# Mutating a nanobody against a Streptomyces peptidase inhibitor family I36 protein

The target is a peptidase inhibitor family I36 protein from Streptomyces: MSMSTVLRKAGALAVAITAAITLGTSQAQATTAAGTVHGCPSGAFCIYPENAEWNNDVPSHIYWEGMYNLVDQYGHHYLLNNQTDGWVVDICRKYNGVDCPWYMVQGASWSLDLTEINSVVLRPRW

The starting binder is a nanobody, numbered sequentially along its chain: QVKLQQSGGGLVQPGGSLRLSCAASESVSSNSLMGWYRQAPGNQRELVATISFNGYTYYADSVKGRFTISRDNAKNTVYLQMNNLEPGDTAVYYCNLELFSPEYGERDYWGQGTQVTVSS

Backbone model:
Amino acid sequence: MSMSTVLRKAGALAVAITAAITLGTSQAQATTAAGTVHGCPSGAFCIYPENAEWNNDVPSHIYWEGMYNLVDQYGHHYLLNNQTDGWVVDICRKYNGVDCPWYMVQGASWSLDLTEINSVVLRPRW
Amino acid sequence: QVKLQQSGGGLVQPGGSLRLSCAASESVSSNSLMGWYRQAPGNQRELVATISFNGYTYYADSVKGRFTISRDNAKNTVYLQMNNLEPGDTAVYYCNLELFSPEYGERDYWGQGTQVTVSS
């Protein structure tokens, strides 16, 4: 009588799948808690390590509202715009949010070579 | 070249309902917005609703609570369910697909338009 008994006493259905425990599995995917996508919190823009795809759902960088100069970001990275309220991310070739020929809309993911990308701007779409 | 094929529309009495559909000719990337715009005679085209690839929706204030946008990514199709229609909803409705990529920057695609008429 090990894990199952303890979990029943705690009122959770968690077991050896401890990650699923905080979930209450299917419920944890509920809109608010399930706002996390590939380890990227709801409201954030995330960059993942070079050539690592989703990196087991662990972003290397998590950005919130604002402009950010990218440092030492070369080669192909996965990007995820998990922001809310329709916010976008400008993808800028120069530092300080300059020369941004396109942007990522909310919910978009992309594998992008960041070698020539030097800043990002998290902003409302308008 | 992506093509958008619209269907639905027509004449309806106030308080009635219509459903618009719009299918893209090929798969659409996650860095996309699909949506509906409308244009009444003498007015500029105005946004009605948009939906992101992951299902985030935006509605113009004039249609909130009456219109519902939805998206089926497997069918590359966006829908607009229009309930409790009013004469002010009379317009030509256009489906829109916005794509964004490092290769193209921004590209917009438009459906052919469909007439919605709400007459008393």

All structures and binding effects described here are computed, not measured.

## Step 1: Ser101

Glycine in place of Ser101, in the binder's CDR3 loop, weakens predicted binding. The serine rests against target Trp110, whereas the variant has no reliable pose. Glycine removes that side chain and probably loosens the loop, so Ser101 stays.

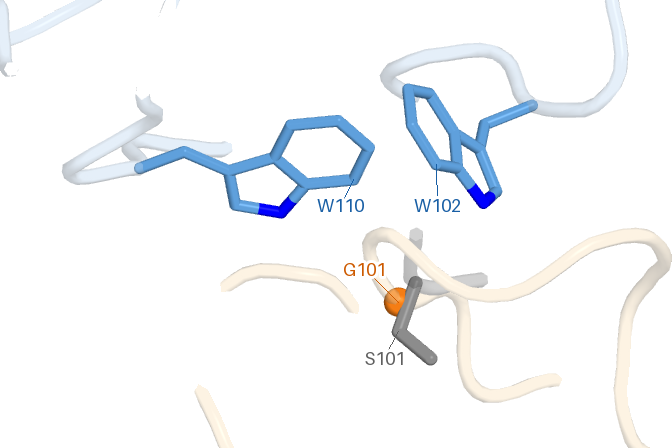
Glycine in place of Ser101 near target Trp102 and Trp110, with the old residue gray, the new one orange and the target's residues blue. Throughout, dashed lines are the polar contacts of just the one model drawn; the description keeps to bonds found in a majority of the models.

## Step 2: Ser30 and Ser32

With threonine in place of Ser30 and aspartate in place of Ser32, both in CDR1, the nanobody is predicted to bind less readily. Ser30 hydrogen-bonds to target Ser109, and Ser32 grazes target Val105. The variant cannot be placed confidently. Branching at 30 or charge beside a valine could be responsible, and both mutations are dropped.

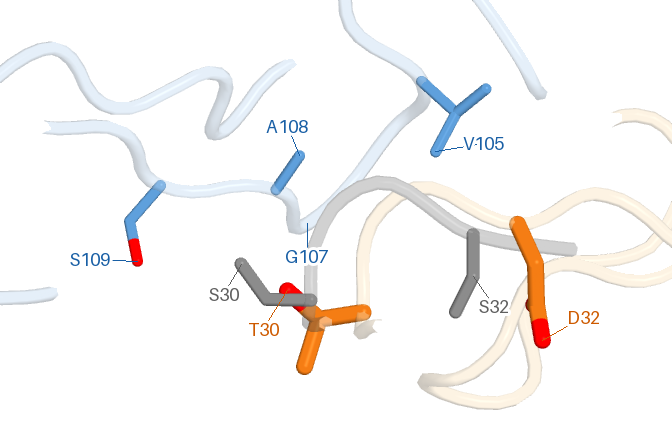
Threonine at 30 and aspartate at 32, with target Val105, Gly107, Ala108 and Ser109.

## Step 3: Ser30 and Glu106

For asparagine in place of Ser30 and arginine in place of Glu106, the prediction is that binding improves. Asn30 keeps the hydrogen bonds to target Ser109 and adds packing against target Ala108. The pose shifts, bringing binder Tyr58 against target Trp126.

Position 106, in CDR3, has no steady contact before or after. The longer polar side chain at 30 is thus the more visible explanation, though it is not tested alone. Both mutations carry forward.

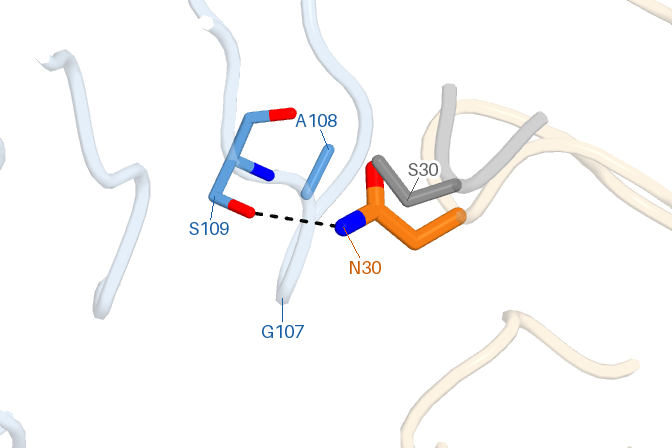
Asparagine in place of Ser30, with target Gly107, Ala108 and Ser109.

## Step 4: Ser52

Threonine in place of Ser52, in CDR2, makes the nanobody a stronger predicted binder. Threonine keeps the hydroxyl and adds a methyl group, but both residues only brush target Gln106, so the contacts do not explain the gain. Thr52 joins the best design so far.

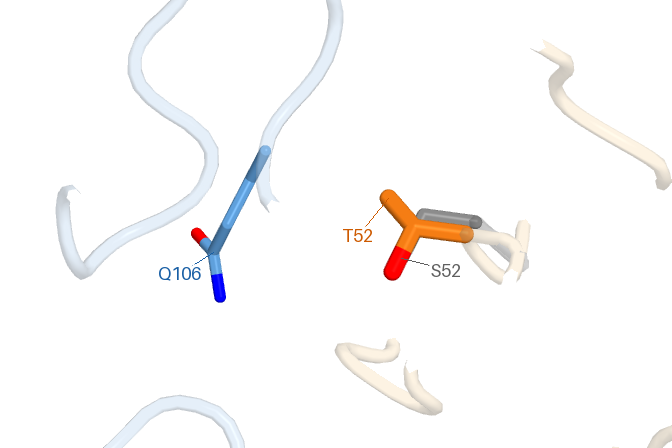
Threonine in place of Ser52, with target Gln106.

## Step 5: Tyr56, Phe100 and Pro102

After introducing methionine in place of Tyr56, methionine in place of Phe100 and valine in place of Pro102, predicted affinity is improved. In CDR2, Met56 exchanges target Asp85 and Gly86 for Thr84 while keeping Gln106. In CDR3, Met100 keeps target Trp102 and Tyr103 and trades Val105 for Trp110. Val102 packs less widely than proline but forms a backbone hydrogen bond to target Trp102, plausibly using the amide hydrogen that proline lacks.

The pose shifts, and binder Thr52 and Glu98 gain hydrogen bonds to target Gln106 and Tyr103, respectively. Binder Asn54 and Ser101 lose packing, and Arg106 approaches the like-charged target Arg125. All three mutations are kept, their separate contributions unknown.

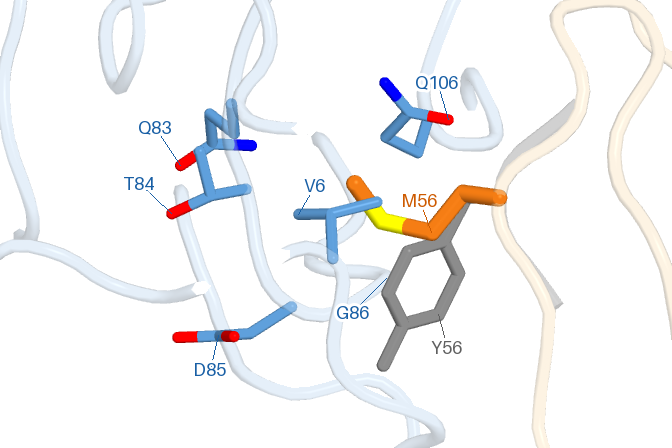
Methionine in place of Tyr56, with target Thr84, Asp85, Gly86 and Gln106.

## Step 6: Asn30, Leu33 and Ser101

Predicted binding with arginine in place of Asn30, phenylalanine in place of Leu33 and leucine in place of Ser101 worsens sharply. In a shifted pose, Phe33 meets target Val88, Val105 and Arg125, and the Leu101 backbone bonds to target Trp102. However, Arg30 loses the hydrogen bonds to target Ser109, and binder Asn31 leaves target Trp110. These CDR1 losses may outweigh the new contacts. Nothing is kept.

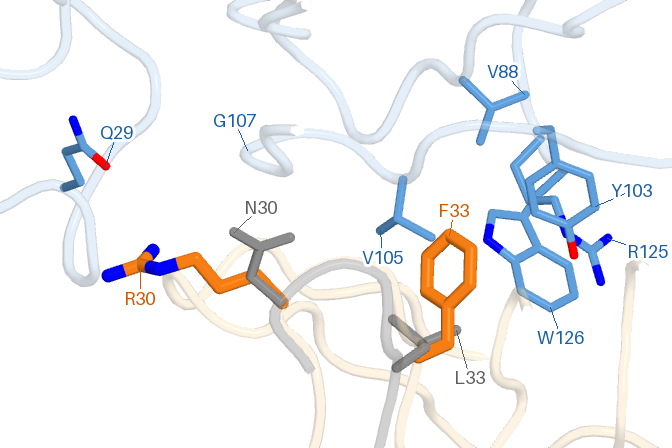
Phenylalanine at 33 and arginine at 30, with target Val88, Val105, Gly107 and Arg125.

## Step 7: Thr57 and Glu98

Serine in place of Thr57 and lysine in place of Glu98 greatly weaken modelled binding. Thr57, in CDR2, has no stable contact, but Glu98, in CDR3, hydrogen-bonds to target Tyr103 and forms a salt bridge with target Arg125. Reversing its charge probably turns attraction into repulsion. The variant has no dependable pose and is discarded.

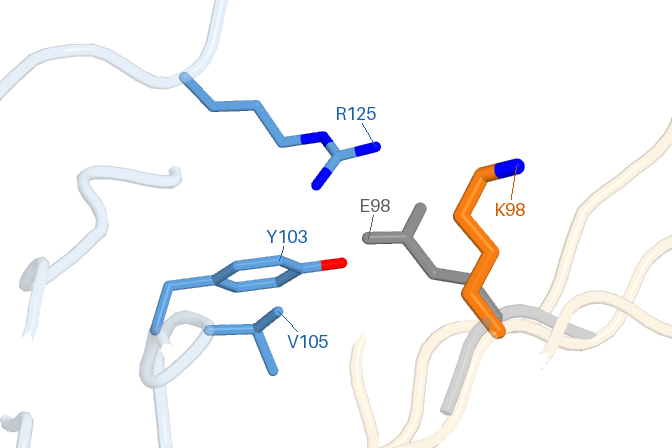
Lysine in place of Glu98, overlaid on the earlier pose, with target Tyr103, Val105 and Arg125.

## Step 8: Asn31 and Arg106

Given lysine in place of Asn31 and glutamate in place of Arg106, the nanobody is expected to bind far less readily. Asn31 hydrogen-bonds to the backbone of target Tyr103 and Val105. Its amide can both donate and accept, which lysine's amine cannot. Glu106 should remove repulsion from target Arg125, yet no convincing pose emerges, so Asn31 and Arg106 remain.

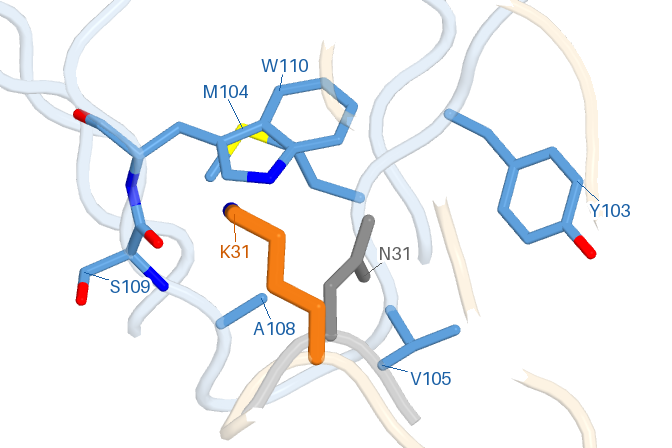
Lysine in place of Asn31, overlaid on the earlier pose, with target Tyr103, Val105, Ala108 and Trp110.

## Step 9: Asn30 and Glu98

The takeaway for aspartate in place of both Asn30 and Glu98 is that predicted binding deteriorates badly. The pose becomes uncertain, although both mutations look conservative. Asp30 lacks the amide donor that may serve target Ser109, while the shorter Asp98 may not reach target Tyr103 and Arg125. Neither is retained.

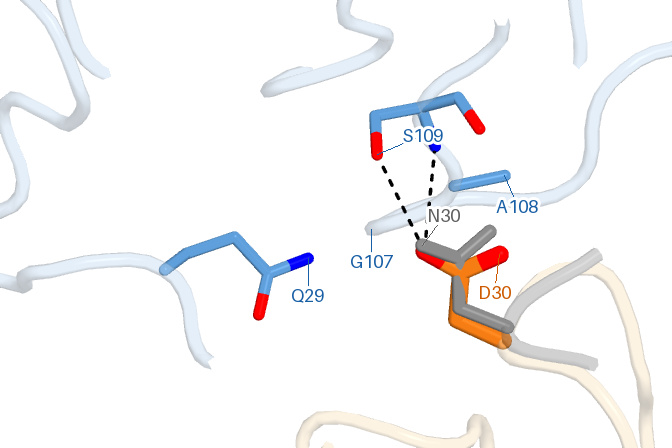
Aspartate in place of Asn30, with target Gly107, Ala108 and Ser109.

## Step 10: Ser32 and Thr52

Threonine in place of Ser32 and phenylalanine in place of Thr52 leave a much weaker predicted binder. Position 32 still only skims target Val105. Phe52 lies against target Gly86, Val105 and Gln106 but gives up the hydrogen bond to Gln106. The site may prefer a small polar residue to a bulky ring, and the pair is dropped.

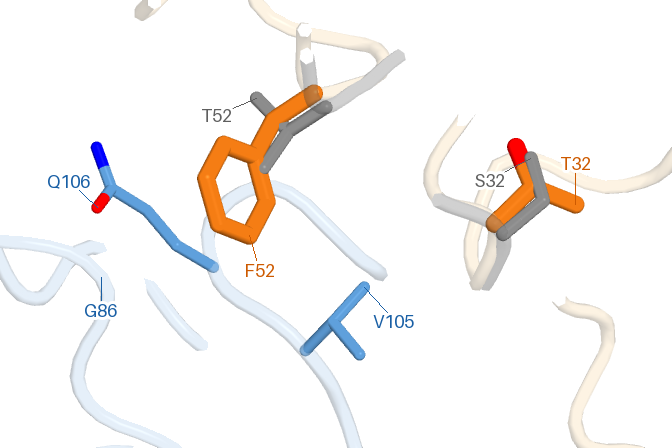
Phenylalanine at 52 and threonine at 32, with target Gly86, Val105 and Gln106.

## Step 11: Asn54, Tyr58 and Tyr59

With methionine in place of Asn54, valine in place of Tyr58 and arginine in place of Tyr59, all in CDR2, computed affinity is reduced. Met54 settles against target Gly107, but Val58 loses target Trp126, and Arg59 finds no lasting partner. The pose moves, breaking the bond from binder Thr52 to target Gln106. Lost aromatic packing may contribute, and the best design so far stands.

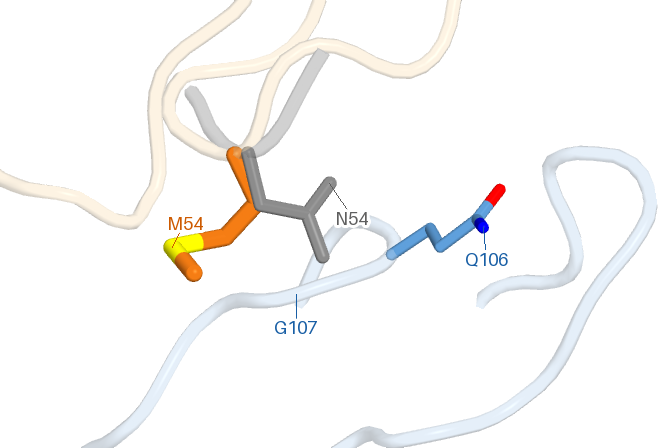
Methionine in place of Asn54, with target Gln106 and Gly107.

## Step 12: Tyr58 and Ser101

Modelled binding with serine in place of Tyr58 and phenylalanine in place of Ser101 worsens greatly. The small Ser58 hardly reaches target Trp126. Phe101 gains a backbone hydrogen bond to target Trp102, but the altered pose costs binder Asn31 its contact with target Trp110, and binder Thr52 its bond to target Gln106. Both mutations are set aside.

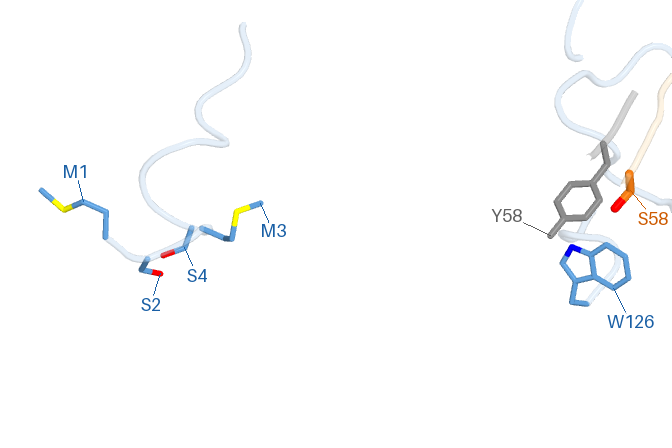
Serine in place of Tyr58, with target Trp126 and Met1 through Ser4.

## Step 13: Tyr58, Glu98 and Met100

Arginine in place of Tyr58, phenylalanine in place of Glu98 and tyrosine in place of Met100 severely weaken predicted binding. With no trustworthy pose, the cause is unclear. The mutations remove the ring against target Trp126, the acid paired with target Arg125 and a flexible chain among the target's aromatics. None carries forward.

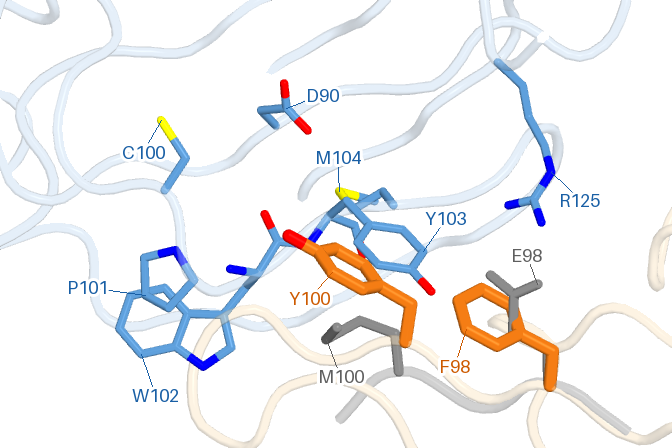
Tyrosine at 100 and phenylalanine at 98, overlaid on the earlier pose, with target Trp102, Tyr103 and Arg125.

## Step 14: Asn30 and Ser101

Carrying glycine in place of Asn30 and alanine in place of Ser101, the nanobody is predicted to bind much less readily. Gly30 lets go of target Ala108 and Ser109. Ala101 makes a backbone bond to target Trp102, but binder Thr52 and Met100 lose contacts as the pose changes. As in steps 6 and 12, that bond apparently cannot offset the losses, and the variant is rejected.

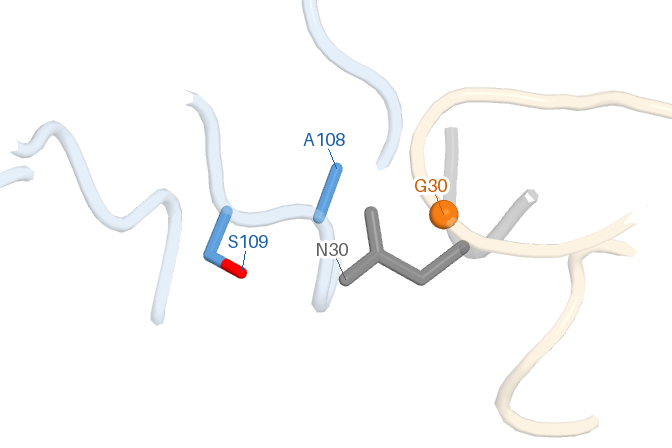
Glycine in place of Asn30, with target Ala108 and Ser109.

## Step 15: Leu33 and Met56

For tyrosine in place of both Leu33 and Met56, the computed result is that binding improves. Where leucine scarcely meets target Arg125, Tyr33 hydrogen-bonds to it and packs against both it and target Val105. The restored Tyr56 covers target Asp85, Gly86 and Gln106 and bonds to the Asp85 backbone. A ring bearing a hydroxyl seems to suit both partly polar surfaces.

Binder Thr50 now also bonds to target Arg125, while the Glu98 salt bridge and the close approach of binder Arg106 disappear. Binder Asn54 regains target Gly107, and Thr52 loses its hydrogen bond. Both tyrosines enter the best design so far.

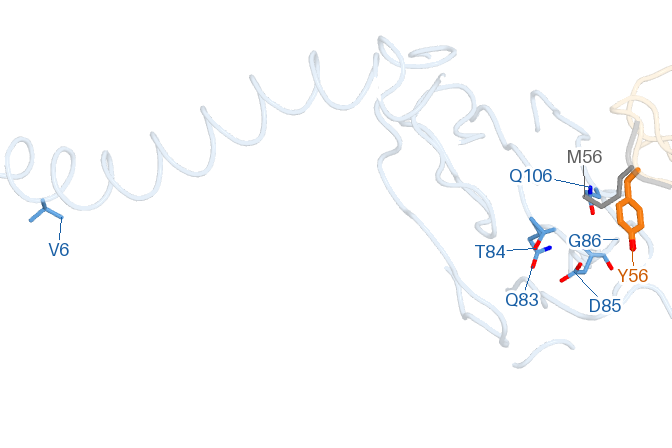
Tyrosine in place of Met56, with target Thr84, Asp85, Gly86 and Gln106.

## Step 16: Asn31 and Tyr58

Expected affinity with arginine in place of Asn31 and leucine in place of Tyr58 is greatly reduced. No clear pose is found. Like lysine, arginine is probably too long to reproduce the Asn31 bonds to the target backbone, and leucine offers target Trp126 no ring. Neither is adopted.

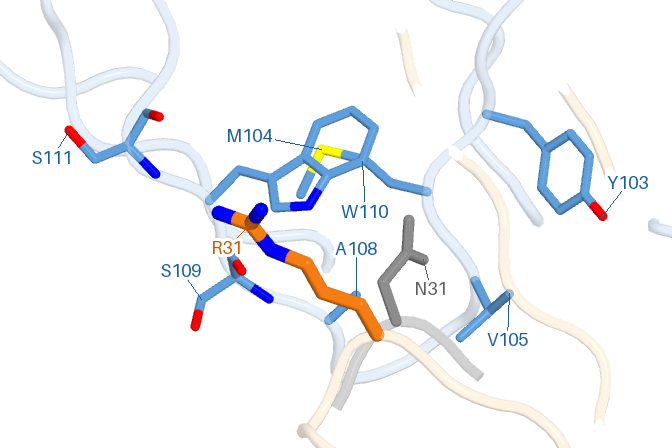
Arginine in place of Asn31, overlaid on the earlier pose, with target Tyr103, Val105, Ala108 and Trp110.

## Step 17: Tyr58, Glu98 and Val102

Predicted binding with glutamine in place of Tyr58, serine in place of Glu98 and isoleucine in place of Val102 worsens. Gln58 swaps packing against target Trp126 for a hydrogen bond to target Arg125, and Ser98 loses the bond to target Tyr103. Ile102 keeps valine's contacts and adds packing against target Trp102, seemingly too little to compensate. All three are dropped.

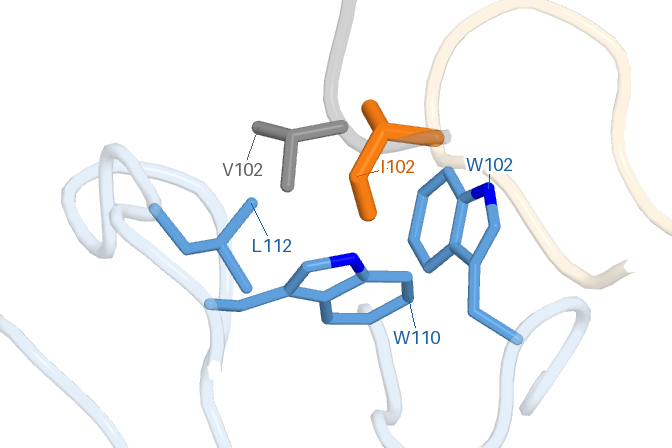
Isoleucine in place of Val102, with target Trp102, Trp110 and Leu112.

## Step 18: Tyr33 and Tyr58

Arginine in place of Tyr33 and threonine in place of Tyr58 greatly weaken computed binding. The variant has no reliable pose. Arg33 would put positive charge beside target Arg125, and Thr58 is probably too small to cover target Trp126. Both tyrosines stay.

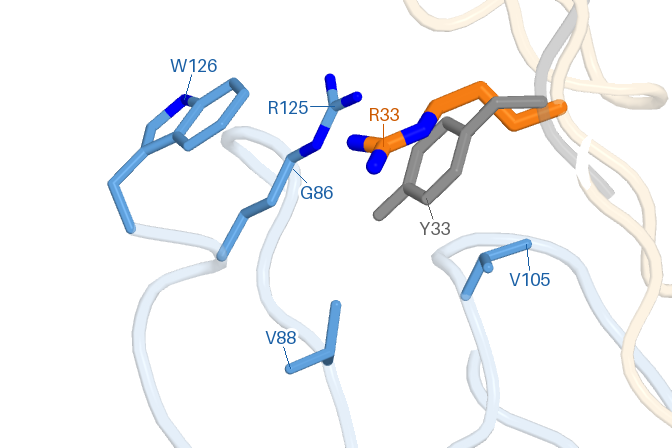
Arginine in place of Tyr33, overlaid on the earlier pose, with target Val105, Arg125 and Trp126.

## What the predictions favor

The best design overall comes from step 15 and is predicted to bind far better than the start: QVKLQQSGGGLVQPGGSLRLSCAASESVSNNSYMGWYRQAPGNQRELVATITFNGYTYYADSVKGRFTISRDNAKNTVYLQMNNLEPGDTAVYYCNLELMSVEYGRRDYWGQGTQVTVSS

It differs from the starting nanobody by Asn30, Tyr33, Thr52, Met100, Val102 and Arg106, and its interface is modelled with confidence.

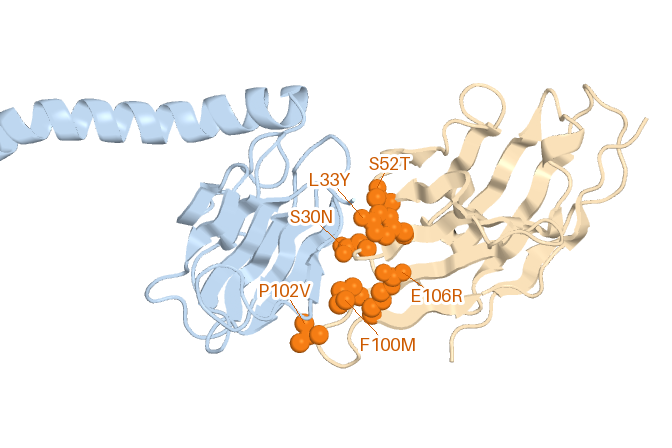
The whole final complex, target pale blue and binder pale orange, with side chains that differ from the start as orange spheres.

In CDR1, the predictions favor short, neutral amides: Asn30 for target Ser109, and Asn31 for the backbone of target Tyr103 and Val105. They favor tyrosine at binder position 33 against target Val105 and Arg125, at 56 against target Asp85 and Gly86, and at 58 against target Trp126. Small hydroxyl-bearing residues suit the rest of this face, with Thr50 bonding to target Arg125 and threonine preferred to serine at 52.

In CDR3, they favor hydrophobic Met100 and Val102 against the target's Trp102 and Trp110, a backbone at 102 free to hydrogen-bond, and Glu98 reaching target Tyr103.

They disfavor glycine at binder position 101, charge at 30 or 31, a bulky ring at 52, loss of the ring at 58, and positive charge at 33 or 98 near target Arg125. Most of these preferences are inferred from combined mutations, since only threonine at 52 and glycine at 101 are tested alone.